# A three-helix minibinder against a Streptomyces HEPN domain protein

The target was the SAV-6107-like HEPN domain-containing protein from Streptomyces: MTASPEAFVTAAGDLLRPPPGTVHTLAPGLRARAAAVLLRMALDQALDLYWQRITPSMTRIGKHRMLCLEWYAGHETARRCRTTWSALSAACHYRTYELPPTPAEIHTRLSQVTDLLMVLRAEPATMPAVRAPGL

The starting design was a 94-residue minibinder: SLEDIVEKAERLQQKAEQLEEHIEKGKFDDDMIDNLFDKMFLFLFEVKVDSPSFNDEEKAQAQKIIKEIAQDLERIDKLAKEKSKERKDDDDDD

Predicted structure:
């Protein structure tokens, strides 16, 4: 079963603020890192769904996905995706000598990903020739 | 399916055991831990997503697997930090 971006975000949120009655086995630092991993997956899936909707010829693989995003979704959305992706990648990286990311830092990433999911879903699907570079 | 979950759990647990051996010998780096942790976190998510469709017996087995994987994560994290502190103490000796 393919999980939706929202499923990843919900799971990340539950790790940061567990619902009442939830039994968690992970320490808070591990929960924060797990949440960062899930948020990165959410953004990855959201971009994949965006490209499938806007121009299916664009693959999720490699540089074309992010490189072309400015042209299709605009500079600000593209900048936010790149910046958020970078921050999540840094938060996911295990570093024995450093403290894990704080829940507050990851909650900020959760808000950023949630906003990007909404923006990417709002893009019109029907006018690629006017917006797209020539073939 | 639960059968796929059990198989994946066994593979992850074997990799966790191998990583713990490397850490105990001081032959590890952050990338080795990072790679396994990413896979384990995603696996826990996959079990959480699939488990609502399980019957009661299957849910109990899935919960046991979740606890075992979480215990592996905690043990690796603690061991890596302990071994890194030993390296730092060696550097700070007088």

The site on the target combined a largely nonpolar helical surface (including A7, F8, A11, L30, A34, V37, L38 and M41), the arginines R33 and R40, and loops at T25–A27 and H93–Y97. The binder faced it with its second and third helices. Every structure and binding verdict here came from computation, not experiment. Each mutant was built on the best design so far, called the template, and compared with it.

## The helical surface and its surroundings

The D56→P mutant was predicted to bind about as well as the template. Position 56, in the binder's third helix, made no steady contact with the target as either residue. Proline often disturbs helices, but it appeared to be tolerated here. The change was not kept.

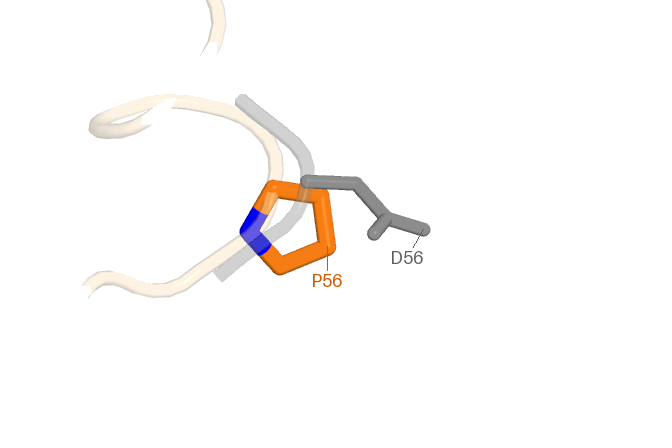
D56→P, with no target residue close enough to draw; close-ups show the old side chain in gray, the new one in orange and any target residues in blue. Here and below, any dashes link polar atoms that lie close in one sampled model; the description keeps to bonds found in a majority of the models.

For F41→L, the computed verdict was a severely impaired binder. From the second helix, F41 had lain against target R33, A34 and V37, whereas leucine reached only R33 and A34. Farther off, binder D30 lost its hydrogen bond to the backbone of target T96. A new salt bridge from binder D34 to target R33 did not make up the difference. Since this was a lone change, it suggested that the site needed the ring's breadth as well as its hydrophobicity.

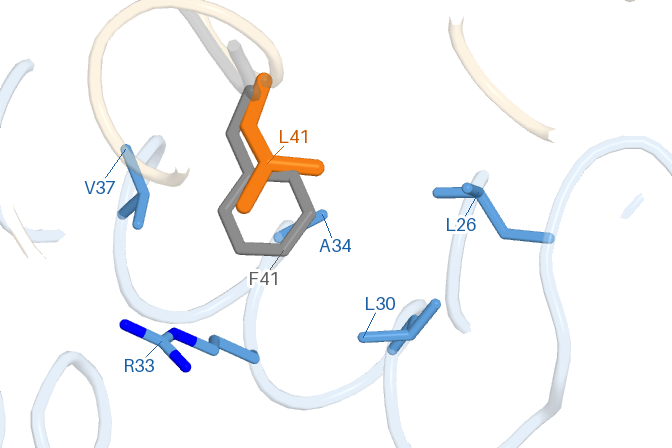
F41→L beside target L26, L30, R33, A34 and V37.

What L42→I/E46→V/S84→G did to predicted binding was strengthen it. Isoleucine kept the contacts that leucine had made with target V37 and M41. Valine rested against target M1, where glutamate had found no steady partner. In the third helix, glycine only grazed target T96 and Y97, whereas serine had sat against T96, and binder A80 now met target Y94. A nonpolar residue at 46 plausibly suited the neighboring methionine, but no change could be credited individually. This mutant became the template.

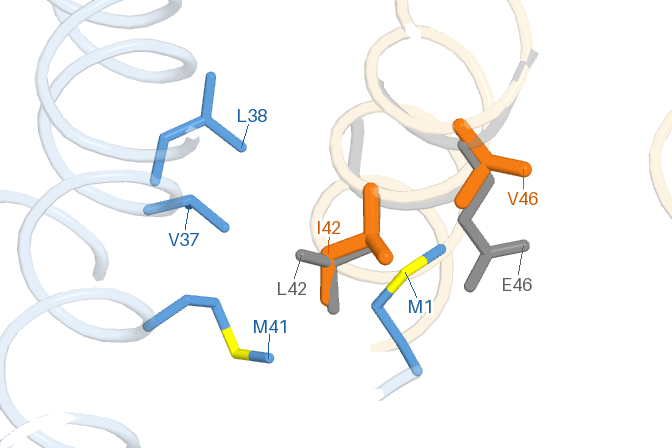
L42→I and E46→V near target M1, V37, L38 and M41.

## The Y94 loop and the second helix

The short version for D30→R/F37→V/F45→E was much worse predicted binding. D30 had hydrogen-bonded to target T96 and lain against Y94 and R95. Arginine kept only the R95 contact and brought like charges together. Valine lost the hold that F37 had on target L30, R33 and Y94. Glutamate at 45 still met target A11 and L38 but no longer A3, A7 or F8, and it put a charge on a nonpolar surface. Any of these could have been costly.

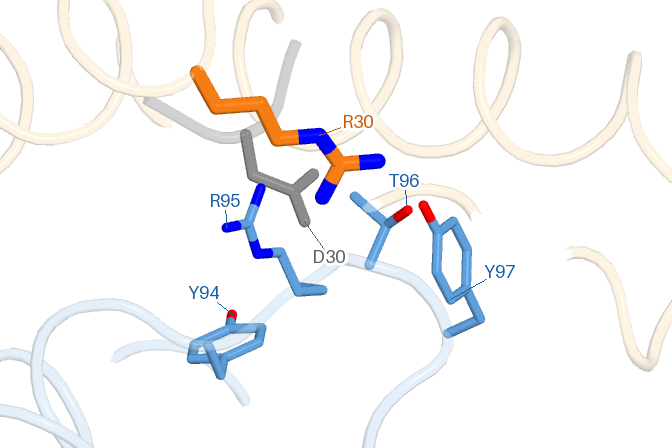
D30→R beside target Y94, R95, T96 and Y97.

In silico, F28→Y/F37→Y/D77→E lowered affinity for the target. Binder F28, in a loop, had only brushed target T96, and tyrosine made no steady contact. Y37 retained target R33 but lost L30 and Y94. In the third helix, E77 still touched target L30 but lacked the hydrogen bonds that D77 had made with Y94. Binder D30 and I33 also came away from that tyrosine. The changes looked conservative, yet together they seemed to upset a close fit around it.

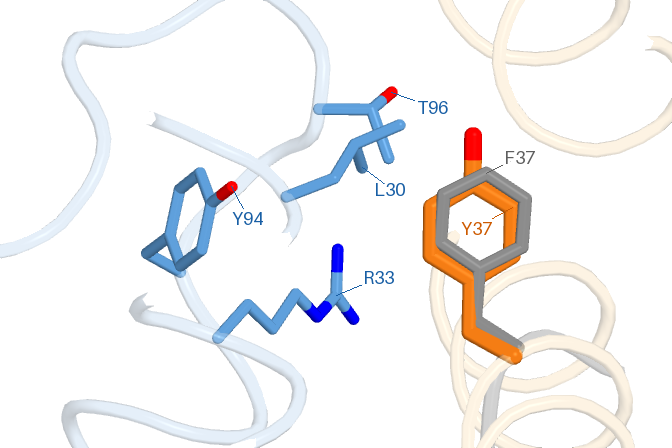
F37→Y among target L30, R33, Y94 and T96.

For binding to the target, D38→A/I42→Q/L73→M was predicted to be strongly detrimental. Alanine removed the salt bridges from D38 to target R33 and R40. Glutamine at 42 kept target M41 but lost V37, perhaps because a polar amide was a poor match for that surface. Position 73 only skimmed target L26 and L30 as either residue. The changes on the second helix were the likelier causes, though this mutant could not separate them.

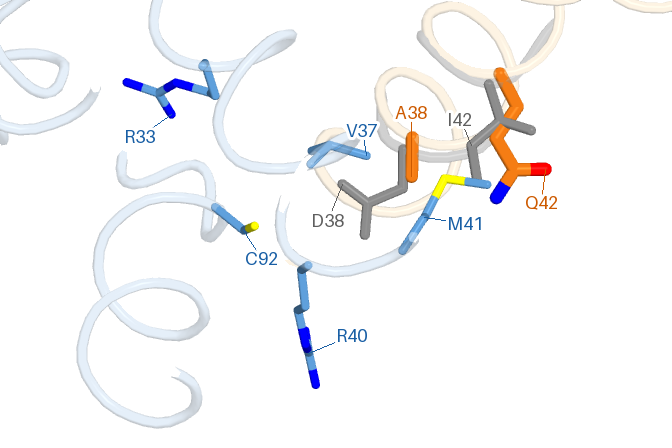
I42→Q and D38→A near target R33, V37, R40, M41 and C92.

The I42→R/V46→I/A80→L mutant fell far short of the template in predicted binding. Arginine, like glutamine before it, met target M41 but not V37. I46 lost the contact with target M1, while L80 rested on target Y94 as alanine had. Binder D30 also lost its hydrogen bonds to target T96. A charged residue on the nonpolar patch was a plausible culprit, with the other changes untested alone.

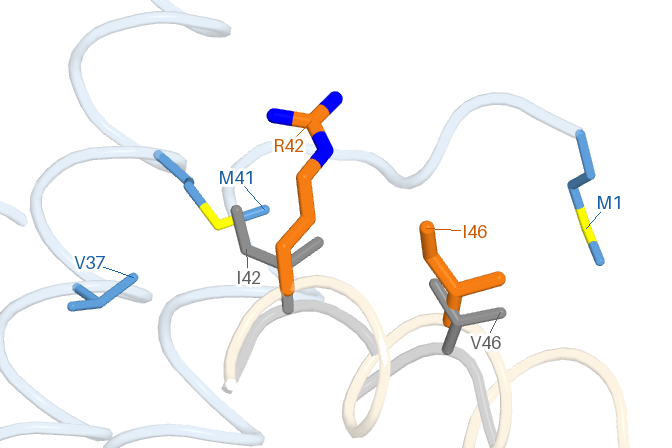
I42→R and V46→I near target M1, V37 and M41.

F28→L/F37→I/R87→K was judged, in the model, a badly impaired binder. Positions 28 and 87 gave up only glancing contacts, with target T96 and Y97 respectively. Isoleucine at 37 touched target R33 but reached neither L30 nor Y94. Binder D30 formed a salt bridge with target R95 while losing its hold on Y94 and T96. A branched aliphatic side chain was probably a poor substitute for the ring at 37.

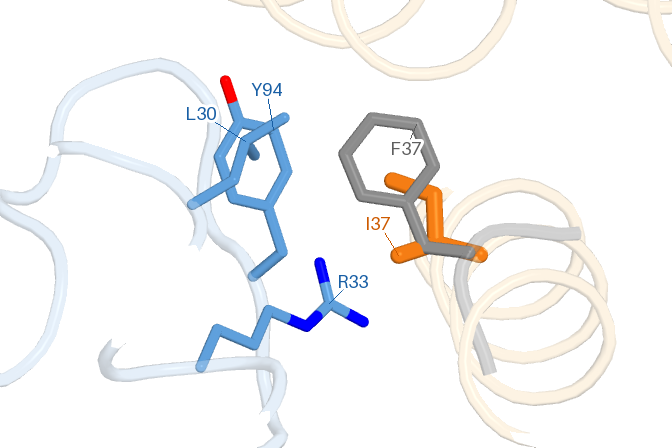
F37→I beside target L30, R33 and Y94.

The modelled effect of F37→P/V46→A/D77→E was to weaken binding greatly. Proline scarcely reached target R33 and may also have strained the second helix. Alanine lost target M1, and E77 again failed to hydrogen-bond with target Y94. Binder D30 and D34 both paired with target R95, but D30 no longer bonded to T96. New salt bridges had thus appeared in a much poorer design, and the template stood.

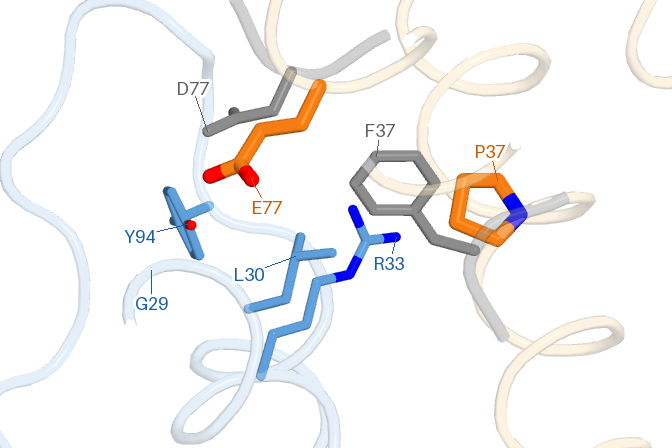
D77→E and F37→P near target G29, L30, R33 and Y94.

## The T25 loop

I66→R, in short, meant far worse predicted binding. This third-helix isoleucine had only brushed target T25, and arginine made no steady contact, so the local picture did not explain the size of the loss. Elsewhere, binder F45 left target A3, A7 and F8 for L15 and L26. That hinted that the long, charged side chain had altered how the binder sat on the target.

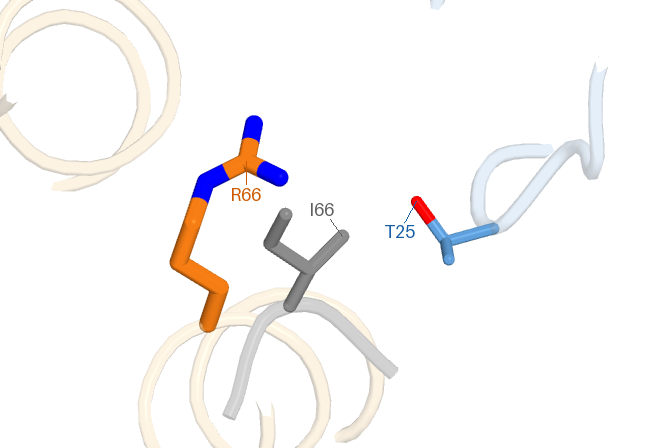
I66→R beside target T25.

By computation, Q18→E/I33→V/A70→N left affinity about where it was. Position 18, in the first helix, had no steady target contact before or after. Valine at 33 preserved the contact with target Y94. Alanine at 70 had sat against target T25 and L26, while asparagine kept L26 and hydrogen-bonded to the backbone of H24. Binder D38 lost its salt bridge to target R40. The exchanges were either minor or offset one another, and none was carried forward.

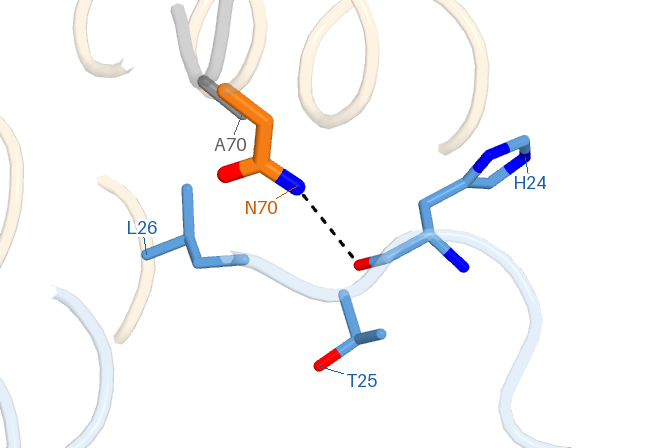
A70→N beside target H24, T25 and L26.

## Around H93 and the target's arginines

D34→S was predicted to be beneficial for binding. The aspartate, in the second helix, had formed a salt bridge with target R33 and a hydrogen bond with H93. Serine gave up both and bonded to the backbone of target Y94. Binder F41 gained target L26, while binder F37 lost L30 and binder A70 lost L26. A small, neutral hydroxyl may have fitted against the loop more easily, at less cost in shedding water than a carboxylate. The gain belonged to this change alone, and the mutant became the template.

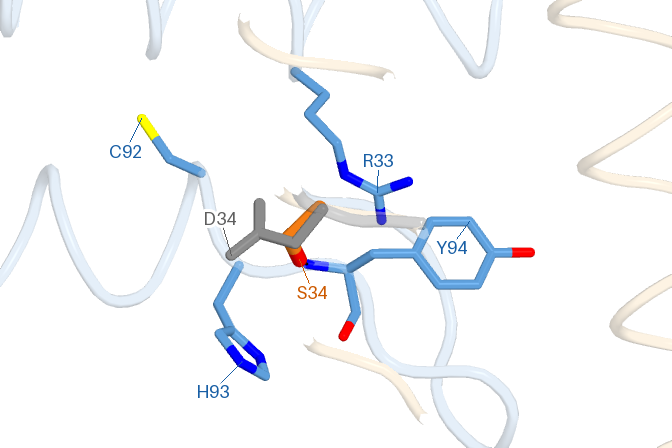
D34→S among target R33, C92, H93 and Y94.

The D31→Q mutant roughly matched the template in modelled binding. Aspartate had hydrogen-bonded to target H93, which glutamine merely grazed. That bond therefore appeared to contribute little, as is common where water can stand in for a lost partner. The template kept D31.

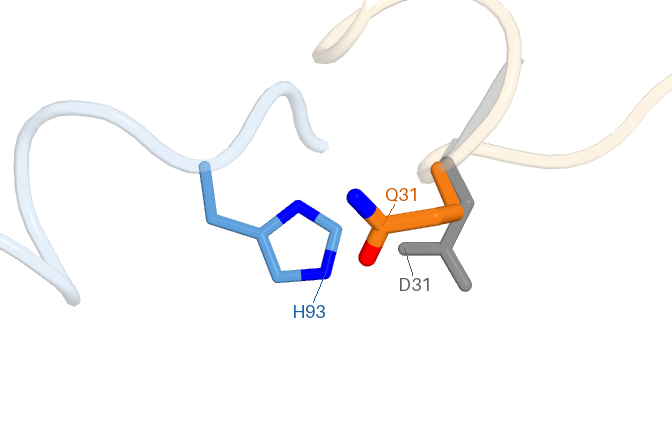
D31→Q beside target H93.

The predicted verdict on D38→L was an equivalent binder. Leucine traded the salt bridge with target R40 for a nonpolar contact with V37, which binder I42 in turn lost. The salt bridge was apparently replaceable, at least by a side chain able to pack. Its loss alone might therefore not have explained the earlier mutant containing D38→A. The change was not adopted.

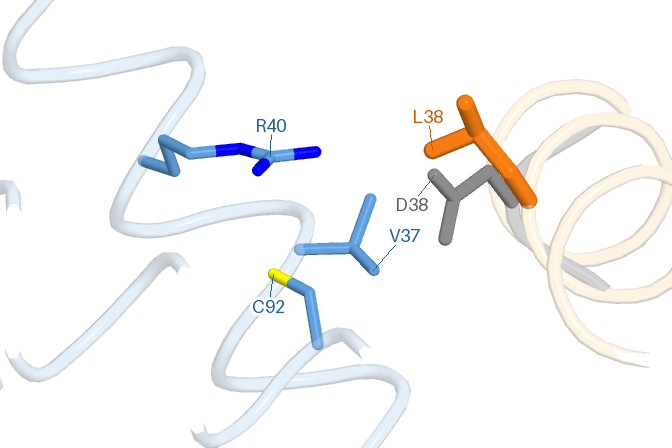
D38→L near target V37, R40 and C92.

## The two ends of the interface

Together, F45→V/Q63→I/A70→D weakened predicted binding. Valine still met target F8, A11 and L38 but fell short of A3 and A7. Position 63 exchanged a faint contact with target T25 for one with H24, and D70 lay against target L26 instead of T25. Binder D77 and A80 also lost some of their hold on target Y94. Poorer coverage at 45 would fit both this result and the earlier glutamate, though the new charge at 70 may have contributed.

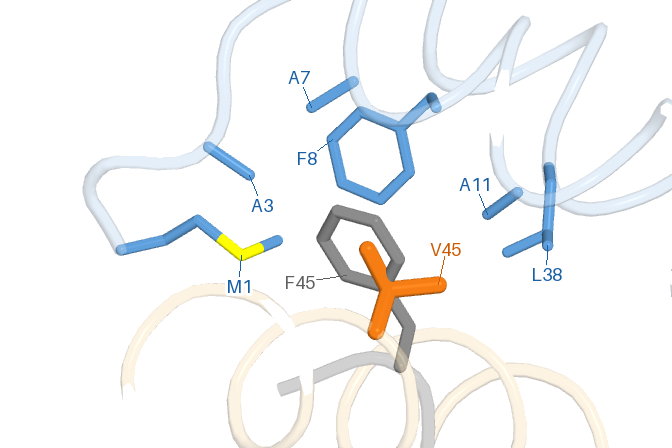
F45→V near target M1, A3, A7, F8, A11 and L38.

For F28→D/F37→D/D77→V, the prediction was much worse binding. No reliable bound arrangement emerged, so the new residues' contacts could not be read. In the template, F28 had brushed target T96, and both F37 and D77 had engaged target Y94. Swapping the ring for a charge and the hydrogen-bonding carboxylate for valine probably left that tyrosine without suitable partners.

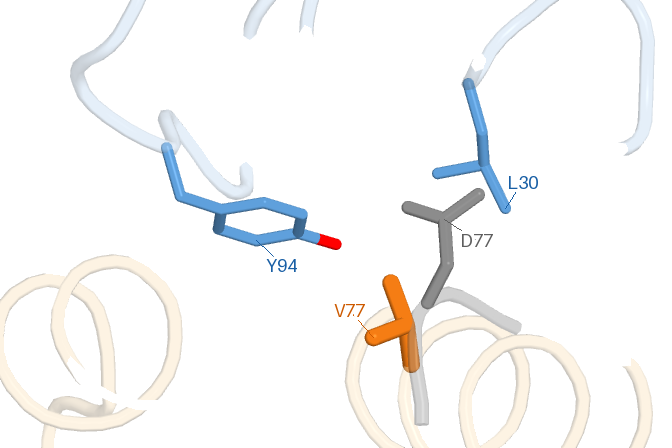
D77→V, laid onto the earlier design's pose, beside target L30 and Y94.

In silico, K67→E/D77→E/A80→L reduced affinity. E67 just reached target T25, where lysine had made no steady contact, and L80 kept alanine's contact with target Y94. Once more, E77 touched target L30 without hydrogen-bonding to Y94, and binder F37 lost that tyrosine too. Glutamate's extra methylene probably misplaced the carboxylate, although crowding by L80 could not be excluded.

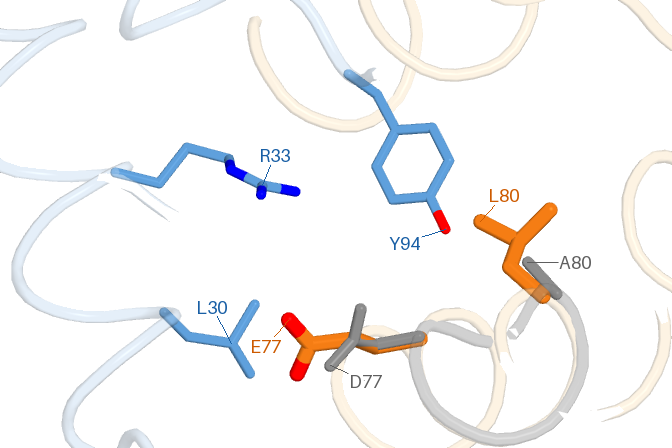
D77→E and A80→L near target L30, R33 and Y94.

D89→E was computed to be neutral for binding. Neither residue, near the end of the third helix, made steady contact with the target. Lengthening an aspartate seemed to matter little where it had no partner to reach, and the template was unchanged.

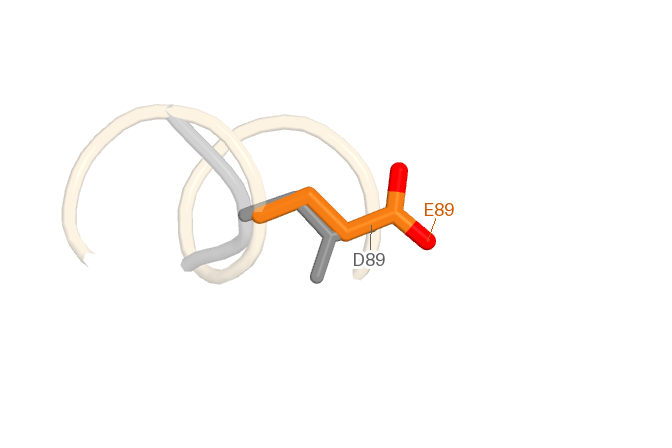
D89→E, with no target residue close enough to draw.

## The interface as a whole

The best design carried D34→S/L42→I/E46→V/S84→G and was predicted to bind better than the start, with a confidently modelled interface.

Its sequence was: SLEDIVEKAERLQQKAEQLEEHIEKGKFDDDMISNLFDKMFIFLFVVKVDSPSFNDEEKAQAQKIIKEIAQDLERIDKLAKEKGKERKDDDDDD

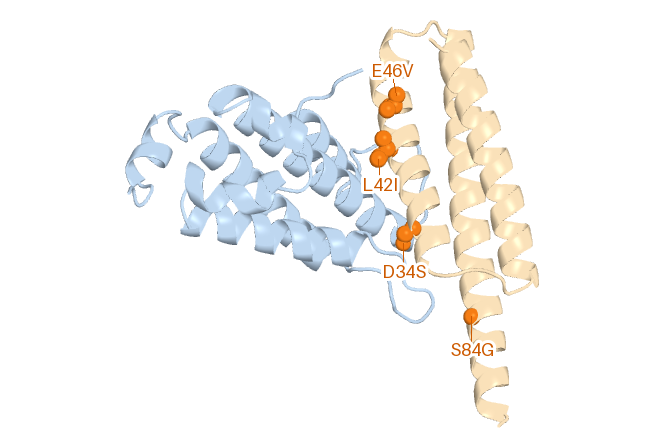
The final complex, with the target in pale blue, the binder in pale orange and the side chains that differ from the start as orange spheres.

The predictions favored large aromatic side chains on the target's helical surface. Binder F41 spanned target L26, R33, A34 and V37, and leucine was an inadequate replacement. Binder F45 covered target A3, A7, F8, A11 and L38, with a nonpolar residue at 42 against target V37 and M41. Mutants with smaller residues at 45, or polar ones at 42, fared worse, though always alongside other changes. V46 arrived with an improvement, but its contact with target M1 did not persist in the final model.

Around target Y94, the predictions favored phenylalanine at binder position 37, aspartate at 77 and serine at 34 to bond with the loop backbone. Binder I33 and A80 added nonpolar packing, and binder D30 held neighboring target T96. Every mutant that replaced F37 or D77 did worse, although neither was changed alone. Binder positions 31, 38, 56 and 89 tolerated the single changes tried.

The things to avoid, by these predictions, were shrinking the aromatic residues, placing charge on the nonpolar surface, putting arginine at 66 and disturbing the contacts with target Y94. Close packing and well-placed hydrogen bonds appeared to serve this target better than additional salt bridges.